Scientist: The target has just one tryptophan, set in a helix at the binding site. The protein is an anti-sigma factor NepR domain-containing protein from Myxococcota, possibly a single domain of it.

The target reads: MDQDPLDDVVRELLLERTQGLDGPRTAAFIDGWGSLMKLMRRVDLLMPAAPPEVLAALEAILRRIRQAQDRVLEDDD

The starting nanobody reads: QVQLQESGGGLVQAGGSLRLSCAASGRTRSILVAGWFRQAPGKEREFVAAIIRIGGKTYDADSVKGRFAISRDNAKNTVYLQMNSLKPEDTAVYYCAADDWGPSSMYGGGYDYWGQGTQVTVSS

With each chain numbered sequentially, what meets that tryptophan?

Colleague: The binder's W101, in CDR3, hydrogen-bonds through its backbone to the target's W33. Nearby binder aspartates pair with the target's K38, R41 and R66, while CDR1 and CDR2 cover hydrophobic residues and the acidic tail. All structures and binding effects here are computed, not measured. Each mutant is compared with the parent, the best design so far.

Scientist: Is the I31W, R53Y, G102T mutant a stronger or weaker binder than the parent?

Colleague: Far weaker, by prediction, with no reliable placement on the target. The edits remove R53's salt bridge to target D77, enlarge the barely engaged I31, and add a branched side chain where G102's backbone bonds to target K38. Any of these could be responsible.

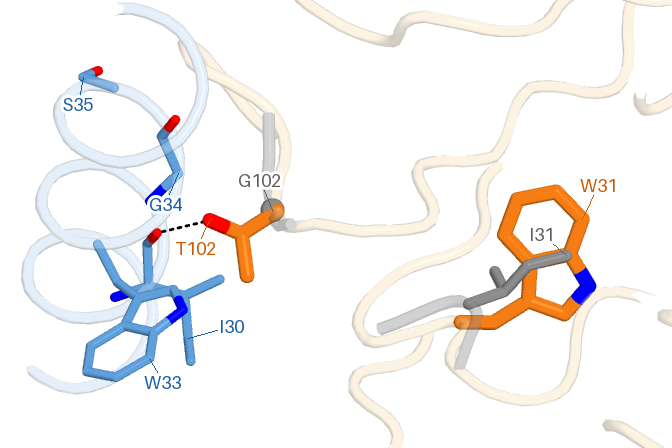
G102T and I31W near target I30, W33, G34 and S35, with old side chains gray, new ones orange and target residues blue. Each close-up shows one of several predicted models, with close polar atoms joined by dashes; the discussion ignores those that don't recur across predictions.

Scientist: Does the M106H, G110W mutant show enhanced affinity?

Colleague: No, predicted affinity is diminished, and the pose is uncertain. In the parent's CDR3, M106 lies against target A27 and I30, and G110's backbone bonds to target K38. Histidine may suit that nonpolar patch poorly, or tryptophan may crowd the loop.

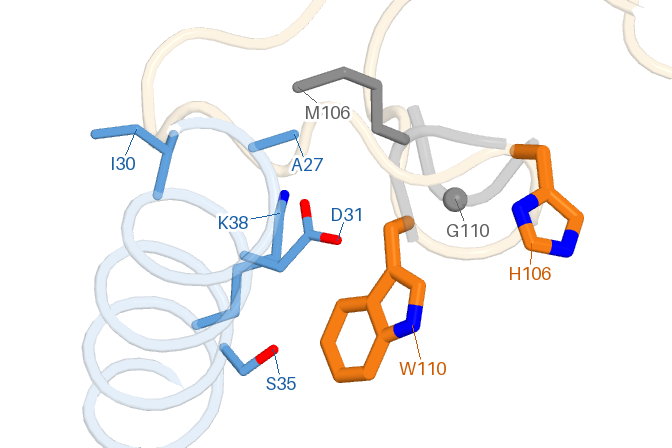
G110W and M106H near target A27, I30, D31 and K38.

Scientist: Do R29Y, R53K and W101Q improve binding, or are they a liability?

Colleague: They improve predicted binding, so this becomes the parent. In CDR1, Y29 trades a salt bridge with target E74 for packing against target R66 and D70. K53 keeps the bridge to target D77. Q101 retains the bond to target W33 with less packing, while binder S30 and S104 gain backbone hydrogen bonds. The smaller residue may let the loops settle better, though no edit is tested alone.

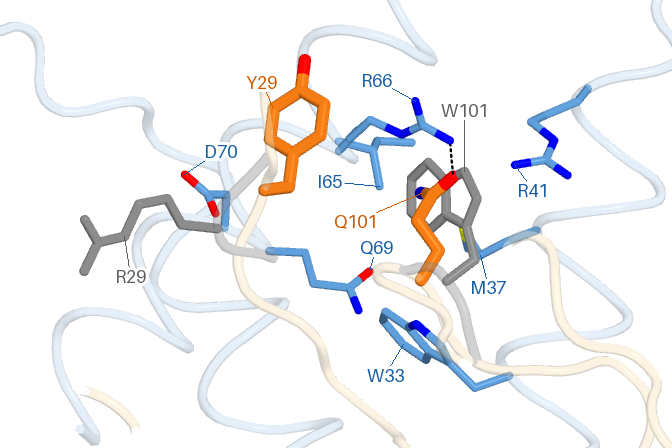
W101Q and R29Y near target W33, M37, R66 and D70.

Scientist: Frankly, are I54Y and Y59H bad news for binding?

Colleague: No, the prediction is neutral, and the parent stays. In CDR2, Y54 keeps isoleucine's contacts with target L14, L15 and L73, adding hydrogen bonds to target L14 and T18. H59 loses tyrosine's hydrogen bond to target G23 and its contact with target A27. Gains and losses may cancel.

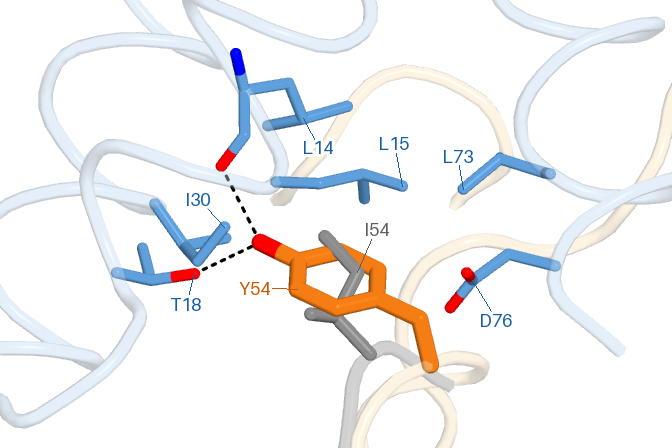
I54Y near target L14, L15, T18 and L73.

Scientist: Could D100V and Q101W weaken the interaction?

Colleague: Yes, they are predicted to. Valine cannot form D100's salt bridge to target R66. Tryptophan regains packing on target R41, I65 and Q69, but the bond to target W33 goes, and binder Y29 and S30 both lose contacts with target D70. Extra packing apparently fails to compensate.

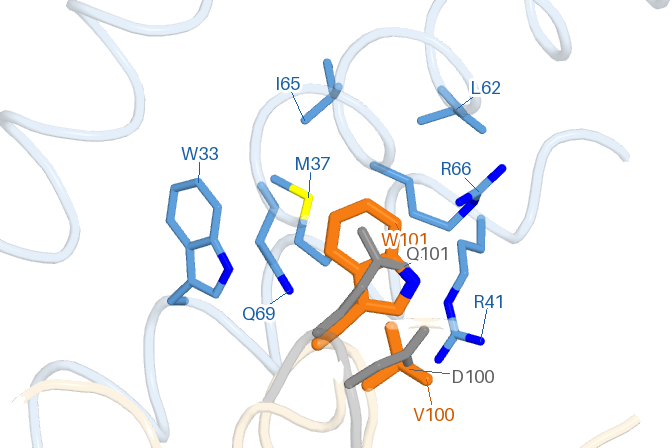
Q101W and D100V near target M37, R41, R66 and Q69.

Scientist: Is the Q101W, P103W mutant stronger or weaker?

Colleague: Much weaker in the model, which finds no convincing pose. Binder P103 only grazes the target helix around G34 and S35. Replacing it sacrifices proline's rigidity, and two tryptophans may be too bulky for this stretch of CDR3.

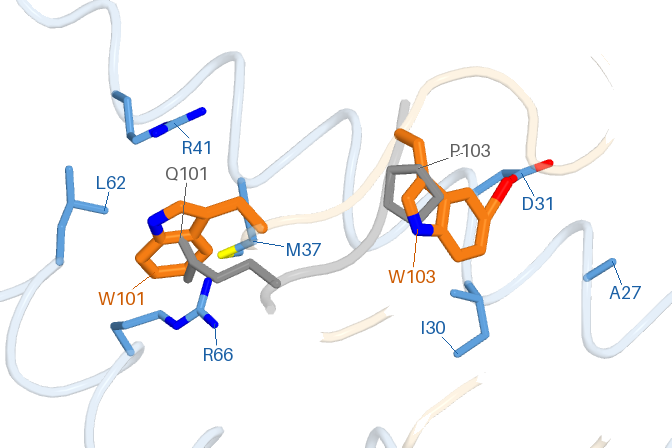
Q101W and P103W near target I30, D31, M37 and R66.

Scientist: Do L32F and D100E enhance affinity?

Colleague: Yes, computed affinity is enhanced, and both carry forward. F32 meets target I30 and L73, as leucine did, perhaps filling the space better. E100 loses the salt bridge to target R66, while binder Q101 gains a backbone bond to target Q69. Some packing elsewhere disappears, so the contacts don't readily explain the gain.

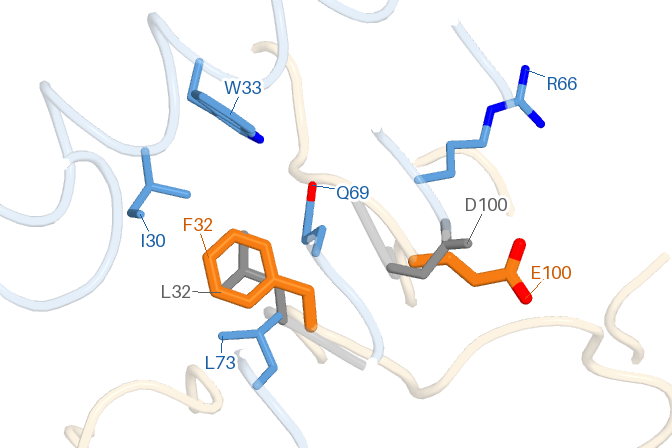
L32F and D100E near target I30, R66, Q69 and L73.

Scientist: Are K53R and G55R an improvement or a liability?

Colleague: A predicted improvement, giving a new parent. R53 still pairs with target D77. R55 keeps glycine's backbone bond to target D76, and now hydrogen-bonds to the backbone of target L15 and T18 and to T18's side chain, while resting against target Q19. Arginine's length and hydrogen-bond donors plausibly suit that helix end. Binder E100 also pairs with target R66, so the credit may be shared.

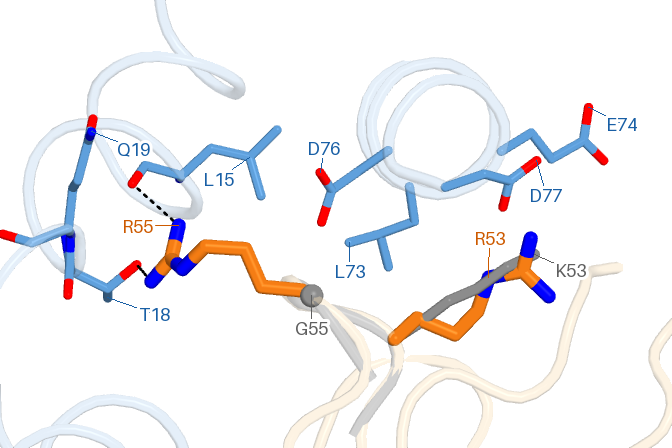
K53R and G55R near target L15, T18, Q19, D76 and D77.

Scientist: Do Y29N and S105T spell bad news for binding?

Colleague: Yes, predicted binding suffers. Y29 lies across target R66, Q67 and D70, whereas the shorter asparagine finds no lasting partner. Binder S30 loses its hydrogen bonds to target D70 too. Position 105 only brushes target D31 either way, so I suspect the CDR1 edit.

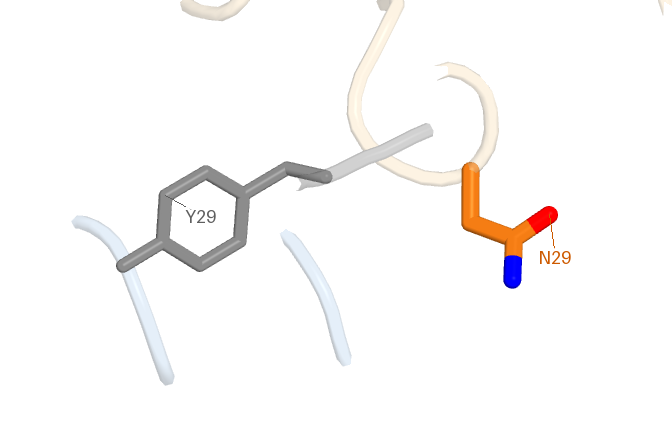
Y29N, with the old binder laid onto the new pose and no target residue close enough to draw.

Scientist: Could Y29R and Q101M weaken the interaction?

Colleague: Unlikely; it is expected to stay similar, so we keep the parent. R29 replaces tyrosine's packing with a salt bridge to target E74. M101 keeps the bond to target W33 and adds packing on target I65, but loses glutamine's bonds to target Q69. Both positions seem to allow different chemistries.

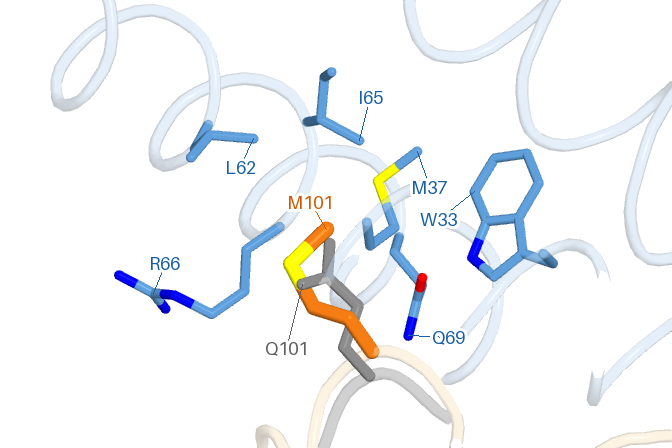
Q101M near target W33, M37, I65 and Q69.

Scientist: With F32L, Y59W and G102R, is binding stronger or weaker?

Colleague: It is predicted to be far weaker, without a trustworthy pose. Leucine at 32 is compatible with a pose in earlier parents, so I suspect the others. Tryptophan may not fit where Y59 meets target G23 and A27, and R102 would bring bulk and positive charge beside target K38.

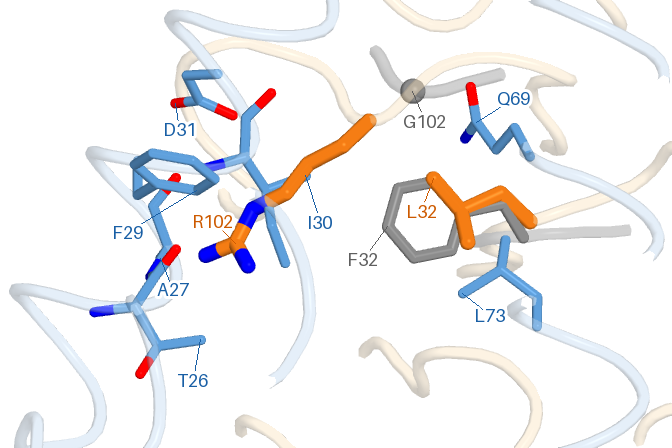
G102R and F32L laid onto the parent's pose, near target A27, I30, D31 and L73.

Scientist: Does the Y59F, Q101S, S105R mutant show enhanced affinity?

Colleague: No, modelled affinity is comparable, and the parent stands. F59 loses the hydrogen bond to target G23 but packs against target G23, T26 and A27, suggesting the hydroxyl is dispensable. S101 gives up target R66 and Q69 yet keeps target W33 and M37. R105, like serine, hardly reaches target D31.

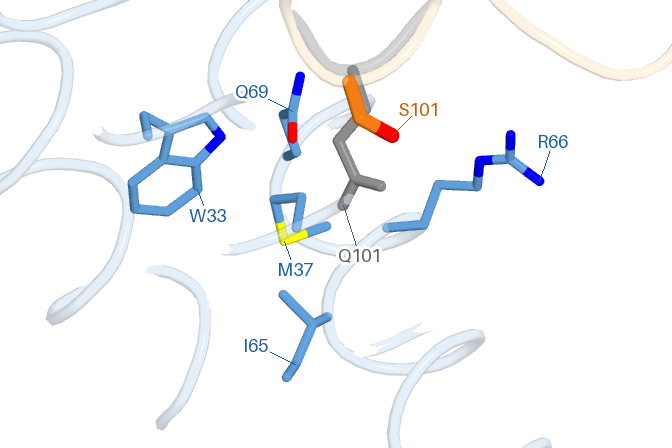
Q101S near target W33, M37, R66 and Q69.

Scientist: Do V33P and Y59R help binding, or are they a liability?

Colleague: A large predicted liability, with no dependable pose. Binder V33 scarcely contacts target I30, but proline removes a backbone NH and could distort the end of CDR1. Arginine replaces the ring lying against target G23 and A27 with a flexible, charged chain. I can't separate the effects.

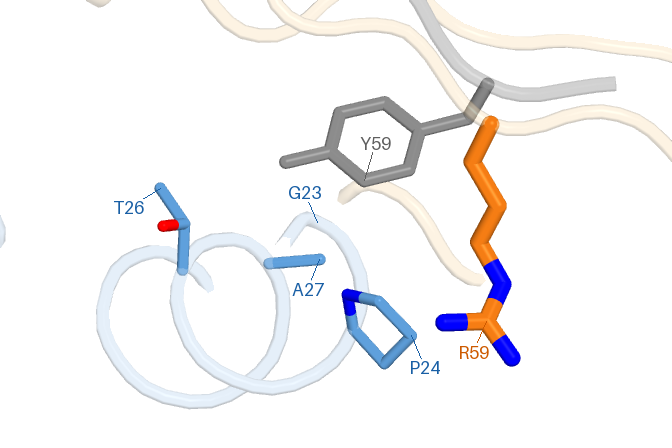
Y59R near target G23, P24, T26 and A27.

Scientist: And Y29D with S30T, is that bad news?

Colleague: Yes, binding drops in the prediction. D29 loses tyrosine's packing and puts negative charge near an acidic stretch of the target. T30 touches target D70 but lacks serine's hydrogen bonds to target D70 and E74. Binder Q101 and G102 also lose hydrogen bonds, so the disturbance seems to reach CDR3.

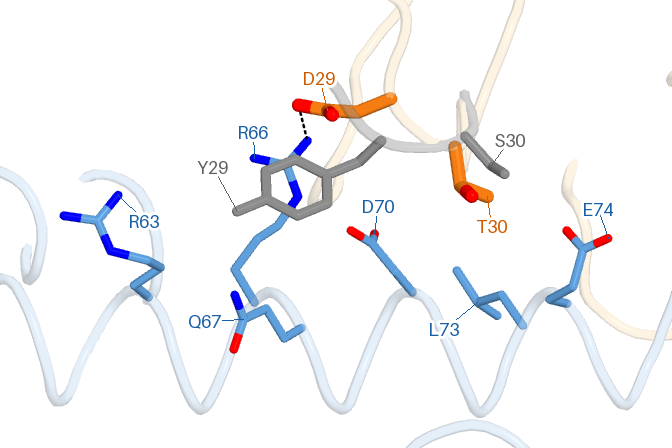
Y29D and S30T near target R66, Q67, D70 and E74.

Scientist: Could F32L, Q101W and S105N weaken the interaction?

Colleague: Yes, greatly, according to the model. L32 keeps the same target partners, and N105 remains peripheral. W101 packs broadly, but loses glutamine's hydrogen bonds to target W33 and Q69, bonding to the backbone of target G34 instead. Binder Y29 comes off target Q67 and D70, suggesting a shifted fit.

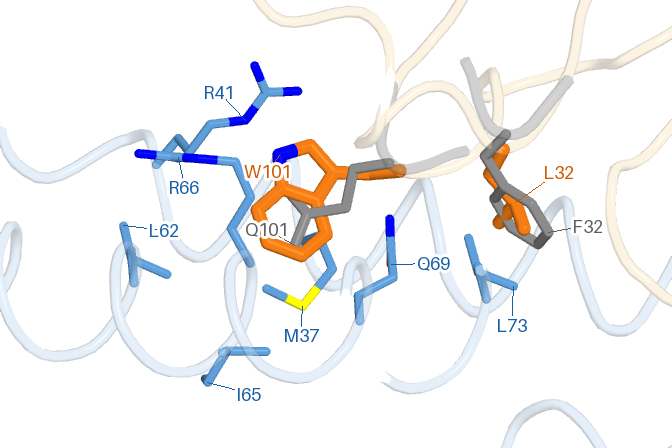
Q101W and F32L near target M37, I65, R66, Q69 and L73.

Scientist: Is the K57S, Q101W mutant stronger or weaker than the parent?

Colleague: Weaker, as computed. In CDR2, K57 only skims target L21, G23 and T26, and serine makes no stable contact. W101 keeps the bond to target W33 and packs more widely, yet the bonds to target Q69 vanish and binder Y29 loses its packing. Tryptophan may gain its contacts at CDR1's expense.

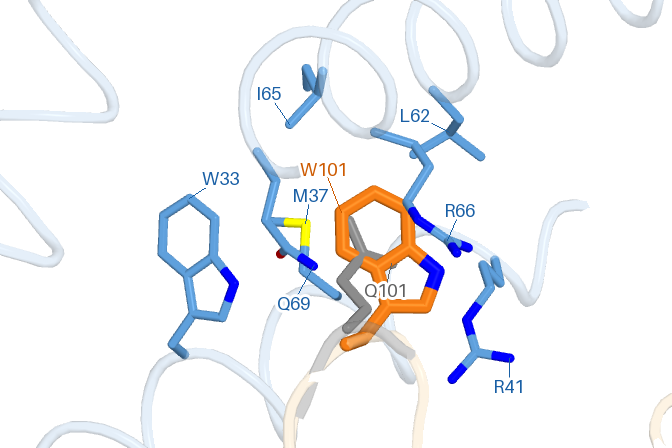
Q101W near target W33, M37, R41, R66 and Q69.

Scientist: Which design comes out best overall?

Colleague: The parent produced by K53R and G55R. It differs from the start by R29Y, L32F, G55R, D100E and W101Q, and is predicted to bind far better, with a confidently modelled interface.

Its sequence is: QVQLQESGGGLVQAGGSLRLSCAASGRTYSIFVAGWFRQAPGKEREFVAAIIRIRGKTYDADSVKGRFAISRDNAKNTVYLQMNSLKPEDTAVYYCAADEQGPSSMYGGGYDYWGQGTQVTVSS

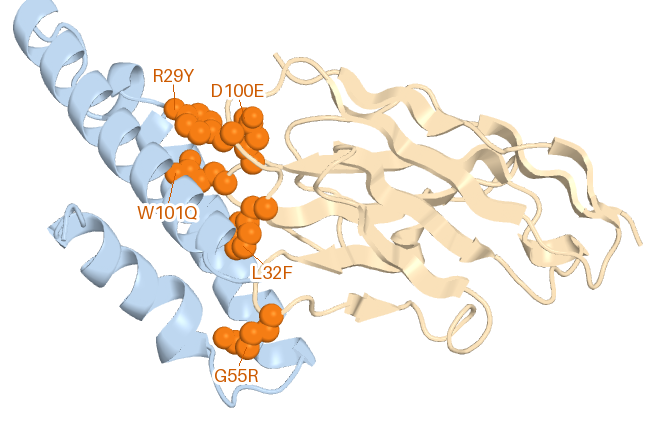
The final complex, with the target pale blue, the binder pale orange and side chains that differ from the start as orange spheres.

Scientist: So what does this target want from a binder?

Colleague: The predictions favor matching charges around a hydrophobic center. Acidic binder residues at 99, 100 and 112 meet target K38, R41 and R66, while a basic residue at 53 meets target D77. Binder F32, I52, I54 and M106 gather around target I30, and R55 reaches toward target T18.

They also favor tyrosine or arginine at binder position 29, serine at 30 to bond with target D70, and a modest aromatic ring at 59. At 101, opposite the target's tryptophan, glutamine, methionine and serine all appear acceptable.

The changes to avoid are tryptophan at 101, short polar residues at 29, tryptophan or arginine at 59, and added bulk at 102, 103 or 110. Each appears only alongside other edits, so these cautions are inferences from the predictions.